The target was a SiaC family regulatory phosphoprotein domain-containing protein from Salinivirgaceae.

Target sequence, possibly one domain of the protein: MSIYIHEPTSDLPSITLDSRTGTFEIGGTSFPEDAHEFFKPVLEWIDEFMEDPLDELCLCFKLTYYNTSSSKIIHTIFEKFEELYDKGYAITIEWYHDAEDEDMYESGLAYKERIDIPFEIIEM

Starting nanobody, numbered sequentially along the chain: QVQLQESGGGLVQPGGSLRLSCAASGSIVSIYMMGWYRQPPGKQREWVATILSSGRLRYADSVKGRFAISRDNAKNTVYLQMNDLKPEDTAVYYCNAIRKGAKSWGQGTQVTVSS

Co-folded model of the target and the binder:
């Protein structure tokens, strides 16, 4: 179990998954042509991490845009970590938005209403 | 098993304050975090505030600057100081605790903010 890093492009997000610190960060723009294929290594990394997770974890979302297929993947990621949260792991979520980005703020609110994990919405 | 008992709820006018308490007992040594959730009338339960075993504090956006979570380790009790209360803070407040292998909830305490 190691670090997974994806460097951002204009259409693809930055991704840092670090099993040593328990910090999972996704940021930038997510507009992949095939979200399932693009995120497959991310989901596989998470599944492997969940076999021996850290006791405390932070998921950080710093997205400026994402499409519908990425939204489904984000929901899948939240479902996986809710399973872990229900098993007694200390998980927190930070959802960032630019001050003028009402759409990203409302997107965070929508996810927050559907999950039990402590979910902080943070203005950048 | 961790047992949680909330107290301190009640009726208060807008602008007032209340302090909730959540006393933990049982297998408390391995608690990683404790927190407060609330369920407003007719709505789903929502997260309010969390204190981690590291001492880090987290707050929902709607309560930042008005609510403060704290812990008294000697009493195994977590507190929620609620200031500048508003009618929209009306809810049943639940305490929870996360320990290795388990998540526990209290039975809840009613907070009503009305003029």
């Amino acid at each position: 179990m190691s670090i997974y890093i994806h460097e951002p492009t204009s259409d693809l997000p930055s991704i840092t998954l670090d099993s040593r610190t328990g910090t999972f960060e996704i940021g930038g723009t997510s507009f992949p042509e095939d979200a399932h294929e693009f995120f497959k290594p991310v989901l596989e990394w998470i599944d492997e991490f969940m076999e021996d997770p850290l006791d405390e974890l932070c998921l950080c979302f710093k997205l400026t845009y994402y499409n519908t297929s990425s939204s489904k993947i984000i929901h899948t990621i939240f479902e996986k970590f809710e399973e872990l949260y229900d098993k007694g792991y200390a998980i927190t979520i930070e959802w960032y938005h630019d001050a003028e980005d009402e759409d990203m703020y409302e997107s965070g609110l929508a996810y927050k209403e559907r999950i039990d994990i402590p979910f902080e919405i943070i203005e950048m | 098993q961790v047992q949680l008992q909330e107290s301190g709820g009640g009726l208060v006018q807008p602008g007032g304050s209340l302090r909730l308490s959540c006393a933990a007992s049982g297998s408390i040594v391995s608690i990683y975090m404790m927190g407060w959730y609330r369920q407003p009338p007719g709505k789903q339960r929502e997260w309010v505030a969390t204190i981690l075993s590291s001492g880090r504090l987290r707050y929902a956006d709607s309560v930042k600057g008005r609510f403060a979570i704290s812990r008294d380790n000697a009493k195994n009790t977590v507190y929620l100081q609620m200031n500048d209360l508003k009618p929209e803070d009306t809810a049943v407040y639940y305490c929870n605790a996360i320990r290795k292998g388990a998540k526990s909830w209290g039975q809840g305490t009613q907070v009503t903010v009305s003029s």

All structures and binding outcomes here were estimated by computation, and none was measured.

The first substitution was L52->K, in CDR2, and its predicted interface was far worse than that of the starting design. The leucine had rested against target E56. A lysine might have been expected to pair with that acid, but the variant could not be placed reliably on the target, leaving no contacts to explain the loss. The starting design remained the incumbent.

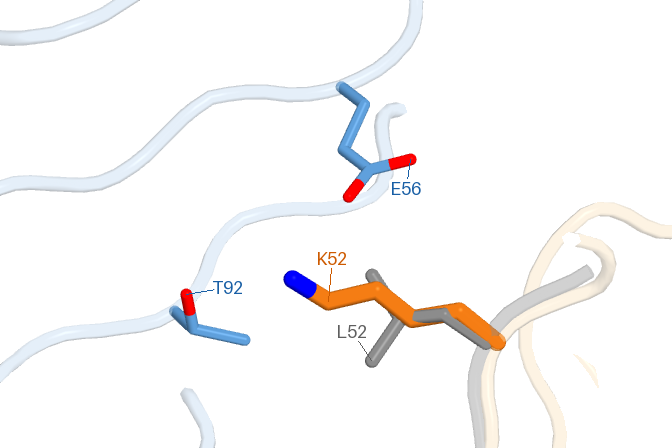
L52->K laid onto the earlier design's pose, with the old side chain in gray, the new one in orange, and target E56 and T92 in blue. In every panel, a dashed line is a polar contact in that particular model; the text goes by what most predictions agree on, which may be fewer bonds.

The Y32->L variant, altered in CDR1, was predicted to bind the target far better. The tyrosine had lain against target D55 and hydrogen-bonded to it. Leucine gave up the bond, stayed against D55 and also touched target A90, while binder W47 lost contact with target E120. Removing a bulky, polar ring may have mattered more than any contact the leucine made. This variant became the incumbent.

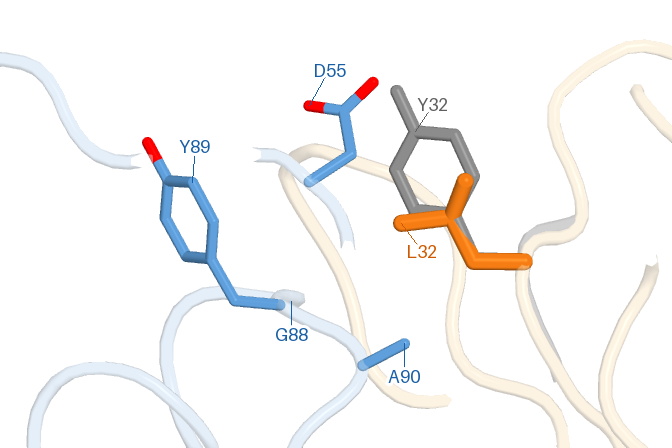
Y32->L beside target D55, G88, Y89 and A90.

The takeaway for L32->K was that predicted binding deteriorated. Lysine still touched target D55 but formed no salt bridge with it, and the contact with target A90 disappeared. A charged group that sheds water without gaining a partner is costly, which may have been the difficulty here. Leucine was kept.

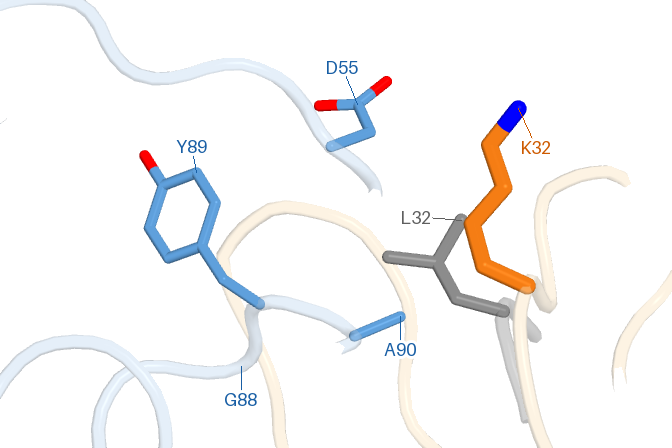
L32->K beside target D55, G88, Y89 and A90.

With M33->N, at the next CDR1 position, the modelled interface was far worse than the incumbent's. Methionine had covered a largely nonpolar patch formed by target Y85, A90 and P118. The variant had no dependable binding orientation, so the cause could only be inferred: a short, polar amide was probably a poor replacement for a flexible, hydrophobic chain. Methionine stayed.

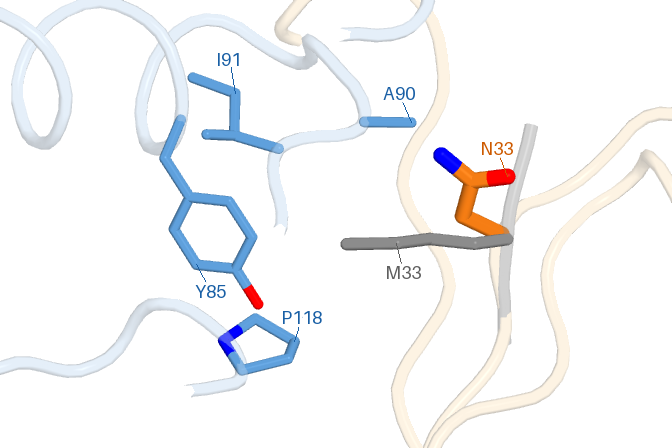
M33->N laid onto the earlier design's pose, near target Y85, A90, I91 and P118.

The A102->S variant, altered in CDR3, was predicted to bind about as well as the incumbent. Alanine had only grazed target K87 and G88, whereas serine made a hydrogen bond to K87. That bond joined the two backbones and did not use the new hydroxyl, which suggested that the side chain had little to do. The substitution was not carried forward.

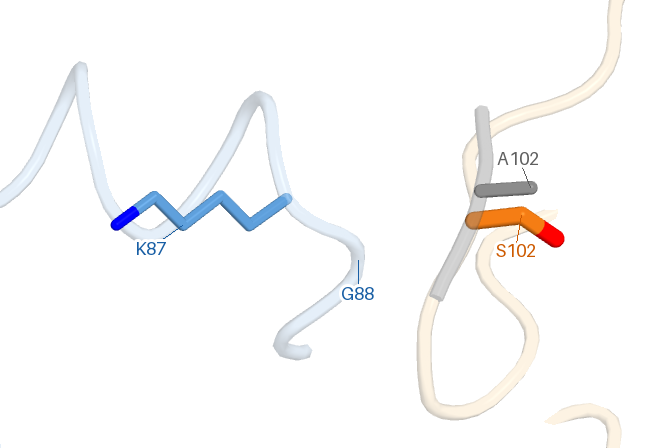
A102->S beside target K87 and G88.

For R58->Y, in CDR2, computed binding improved. Arginine had formed salt bridges with target E94 and E120, touched E94 and hydrogen-bonded to target T92. Tyrosine lay against all three of these strand residues and hydrogen-bonded to T92 and E94. A broad ring with a polar tip apparently suited this surface better than a positive charge, perhaps because exposed salt bridges compete with water and often yield little.

The change also spread along the interface. The backbone of binder Y59 gained a hydrogen bond to target E120, binder D61 met target Y105, and binder G101 formed a backbone bond with target G88. Meanwhile, binder M33 drew away from target Y85 and P118, and binder L52 from target E56. The variant, carrying both L32 and Y58, became the incumbent.

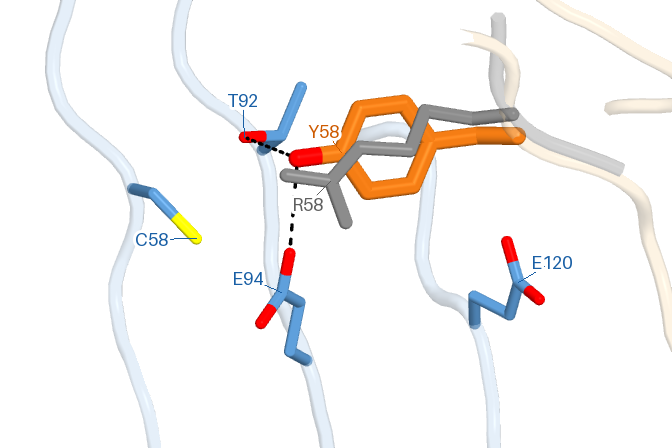
R58->Y beside target C58, T92, E94 and E120.

The predicted interface for L32->G was about equal to that of the incumbent. Glycine made no lasting contact where leucine had touched target D55 and A90, but binder M33 regained target P118 and binder W47 regained target E120. Since the side chain could be removed at no evident cost, the earlier gain at this position probably came mainly from losing tyrosine. The incumbent kept its leucine.

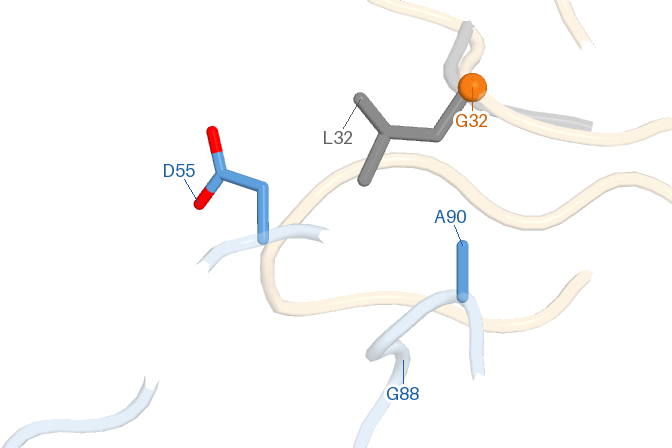
L32->G beside target D55, G88 and A90.

The Y58->T variant was expected to bind the target far worse. Threonine retained a hydroxyl but touched only target E120, losing both the packing and the hydrogen bonds at target T92 and E94. The bond from binder Y59 to E120 and the contact of binder D61 with target Y105 also went, although binder M33 returned to target Y85 and P118. The hydroxyl seemed to need the reach and surface of the ring, and tyrosine was retained.

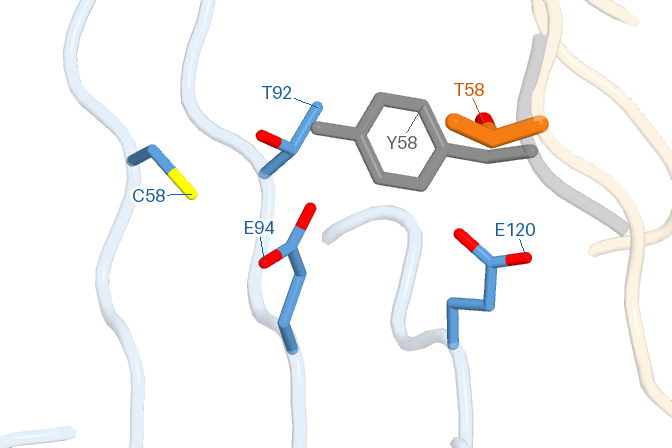
Y58->T beside target C58, T92, E94 and E120.

The result for L52->Y was that predicted binding deteriorated sharply. In the incumbent, leucine only brushed target E56 and T92. Tyrosine settled against E56 and hydrogen-bonded to T92, but binder Y58 lost its own bond to T92, binder Y59 its backbone bond to target E120, and binder T50 its contact with target P118. The local gain appeared to come at the expense of the rest of CDR2, and the variant was set aside.

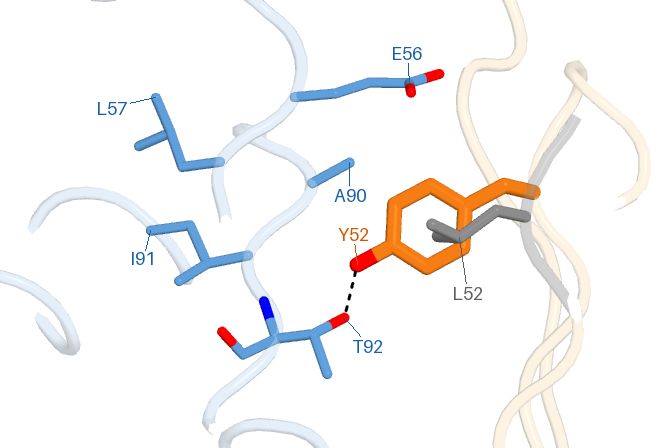
L52->Y beside target E56, A90 and T92.

With I98->V, in CDR3, the modelled interface was better than the incumbent's. Valine, one carbon smaller, touched the same target residues as isoleucine: Y85, G88 and Y89. The differences lay elsewhere. Binder M33 recovered target Y85 and P118, binder W47 recovered target E120, and binder G101 lost its backbone bond to target G88. The smaller branched side chain may have let its neighbours settle more closely. V98 joined L32 and Y58 in the new incumbent.

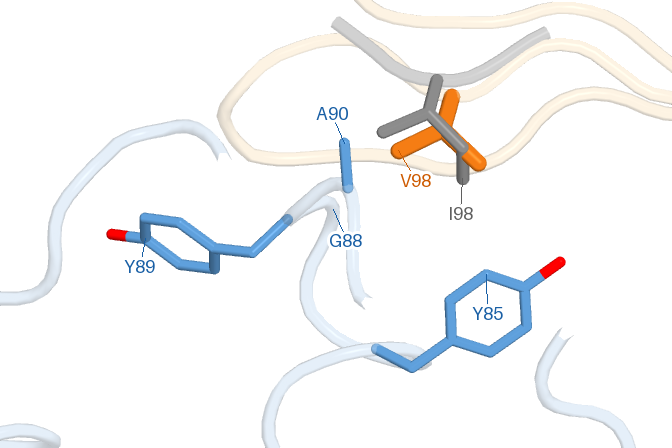
I98->V beside target Y85, G88, Y89 and A90.

The L52->W variant was predicted to bind worse. Leucine now rested against target E56 again, and tryptophan reached both E56 and target T92. In CDR3, binder K100 shifted its packing from target Y89 to D55, and the backbone bond of binder G101 moved from target K87 to G88. Once more, a ring at position 52 added local contact while disturbing other residues. Size alone could not be the explanation, since the smaller tyrosine had cost more in its own comparison. Leucine remained.

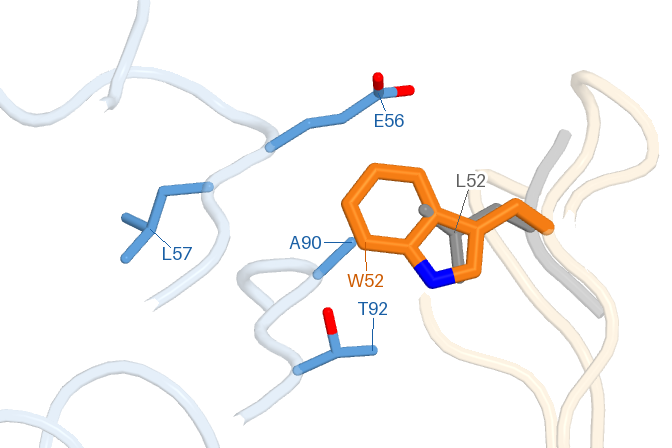
L52->W beside target E56, L57, A90 and T92.

The takeaway for Y58->H was a decline in computed binding. Histidine still lay against target T92 and E94, but it hydrogen-bonded to target E120 instead of E94 and no longer packed against E120. The backbone bond from binder Y59 to E120 was lost, as it had been with threonine. The shorter ring seemed to do only part of the work of tyrosine, which was kept.

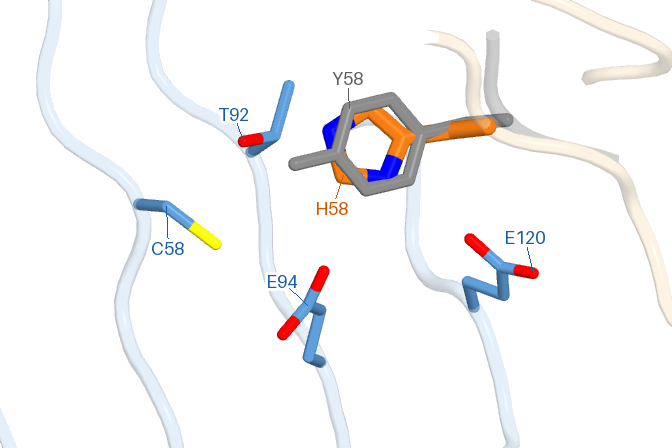
Y58->H beside target C58, T92, E94 and E120.

The predicted interface for L32->H was worse than that of the incumbent. Histidine kept the contact with target D55 but not that with target A90, and binder M33 lost target Y85. Tyrosine, lysine and histidine had now all fared worse than leucine, while glycine had matched it, suggesting that a sizeable polar side chain here was worse than none. The incumbent was unchanged.

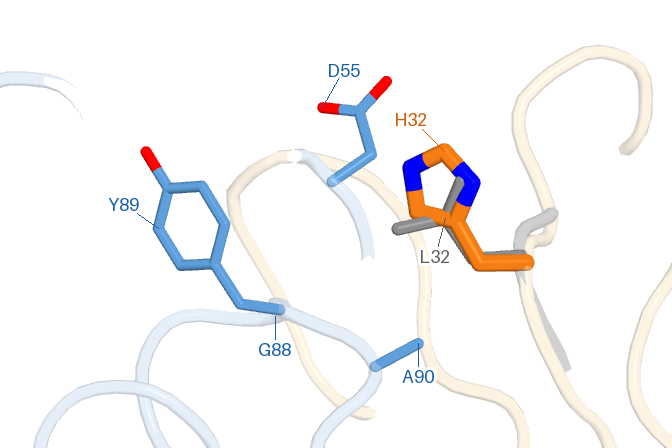
L32->H beside target D55, G88, Y89 and A90.

The T50->W variant, altered in CDR2, was computed to bind far worse. Threonine had sat against target P118, which binder M33 and W47 also touched. No convincing arrangement of the complex emerged with tryptophan, plausibly because an indole ring could not fit in so occupied a space. Threonine was retained.

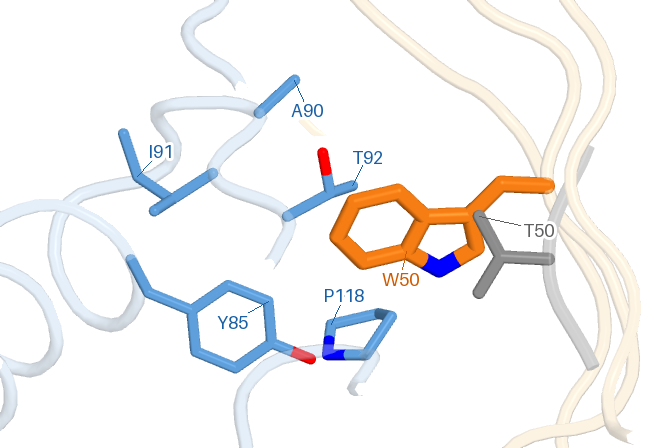
T50->W laid onto the earlier design's pose, near target Y85, A90, T92 and P118.

For K100->T, in CDR3, predicted binding held steady. Lysine had formed a salt bridge with target D55 and leaned on target Y89, whereas threonine simply hydrogen-bonded to D55. Binder G101 gained a backbone bond to target G88, and binder M33 lost target Y85. These exchanges apparently balanced, so the positive charge seemed dispensable. With no clear gain, the incumbent kept K100.

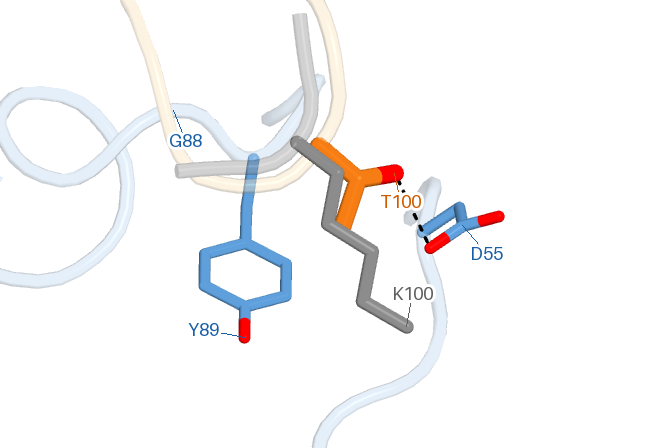
K100->T beside target D55, G88 and Y89.

With M33->Y, the modelled interface was far worse than the incumbent's. Methionine had spanned target Y85, A90 and P118, but the variant could not be positioned with any certainty, so its contacts were unknown. Taken with the asparagine result, this suggested that the patch needed a side chain both nonpolar and pliable, which a rigid phenol ring was not. The substitution was dropped.

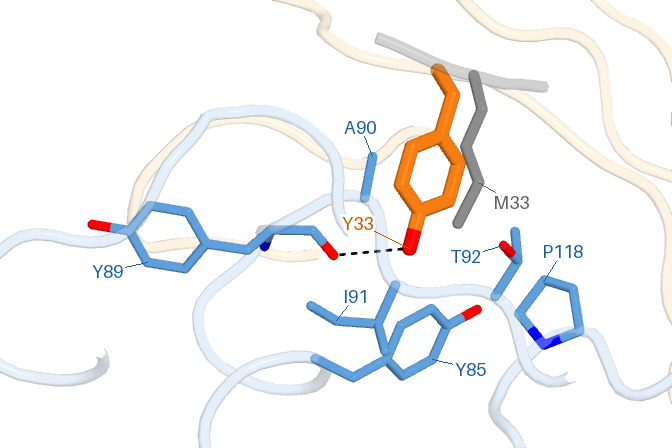
M33->Y laid onto the earlier design's pose, near target Y85, A90, I91 and P118.

The best design overall carried Y32->L, R58->Y and I98->V. Its interface was modelled with confidence, and it was predicted to bind far better than the starting nanobody.

Final sequence: QVQLQESGGGLVQPGGSLRLSCAASGSIVSILMMGWYRQPPGKQREWVATILSSGRLYYADSVKGRFAISRDNAKNTVYLQMNDLKPEDTAVYYCNAVRKGAKSWGQGTQVTVSS

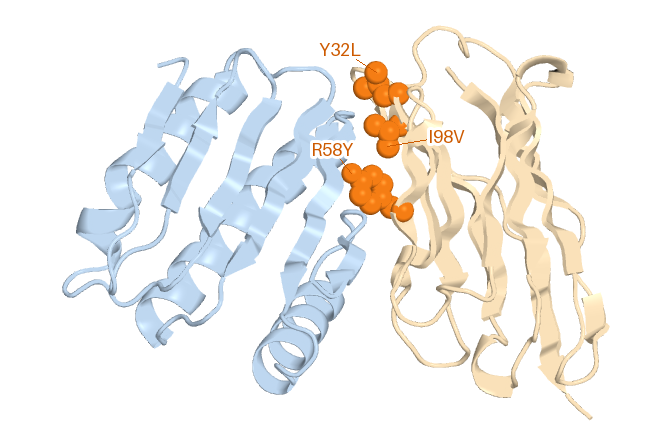
The whole final complex, with the target in pale blue, the binder in pale orange and the side chains that differ from the start as orange spheres.

In sum, the predictions favored a binder that covered the target patch around Y85, A90 and P118 with side chains of modest size: flexible, nonpolar methionine at 33, compact threonine at 50, and valine rather than isoleucine at 98. Across target T92, E94 and E120 they favored tyrosine at 58, which combined broad packing with hydrogen bonding, over arginine, histidine or threonine. Leucine was preferred at 52, and either leucine or glycine served at 32. Binder positions 100 and 102 each tolerated a small polar replacement.

Several other binder residues supported the modelled interface but were never varied. Y37 hydrogen-bonded to target Y85 and D116, W47 lay across target P118, F119 and E120, and R45, R56, K64 and K103 formed salt bridges with target D116, E94, E120 and D86, respectively.

The predictions disfavored sizeable polar residues at binder position 32, a short amide at 33, lysine at 52, and the aromatic rings tried at 33, 50 and 52. On this target, a side chain that fitted alongside its neighbours generally fared better than one that merely added bulk or placed a positive charge near an acid.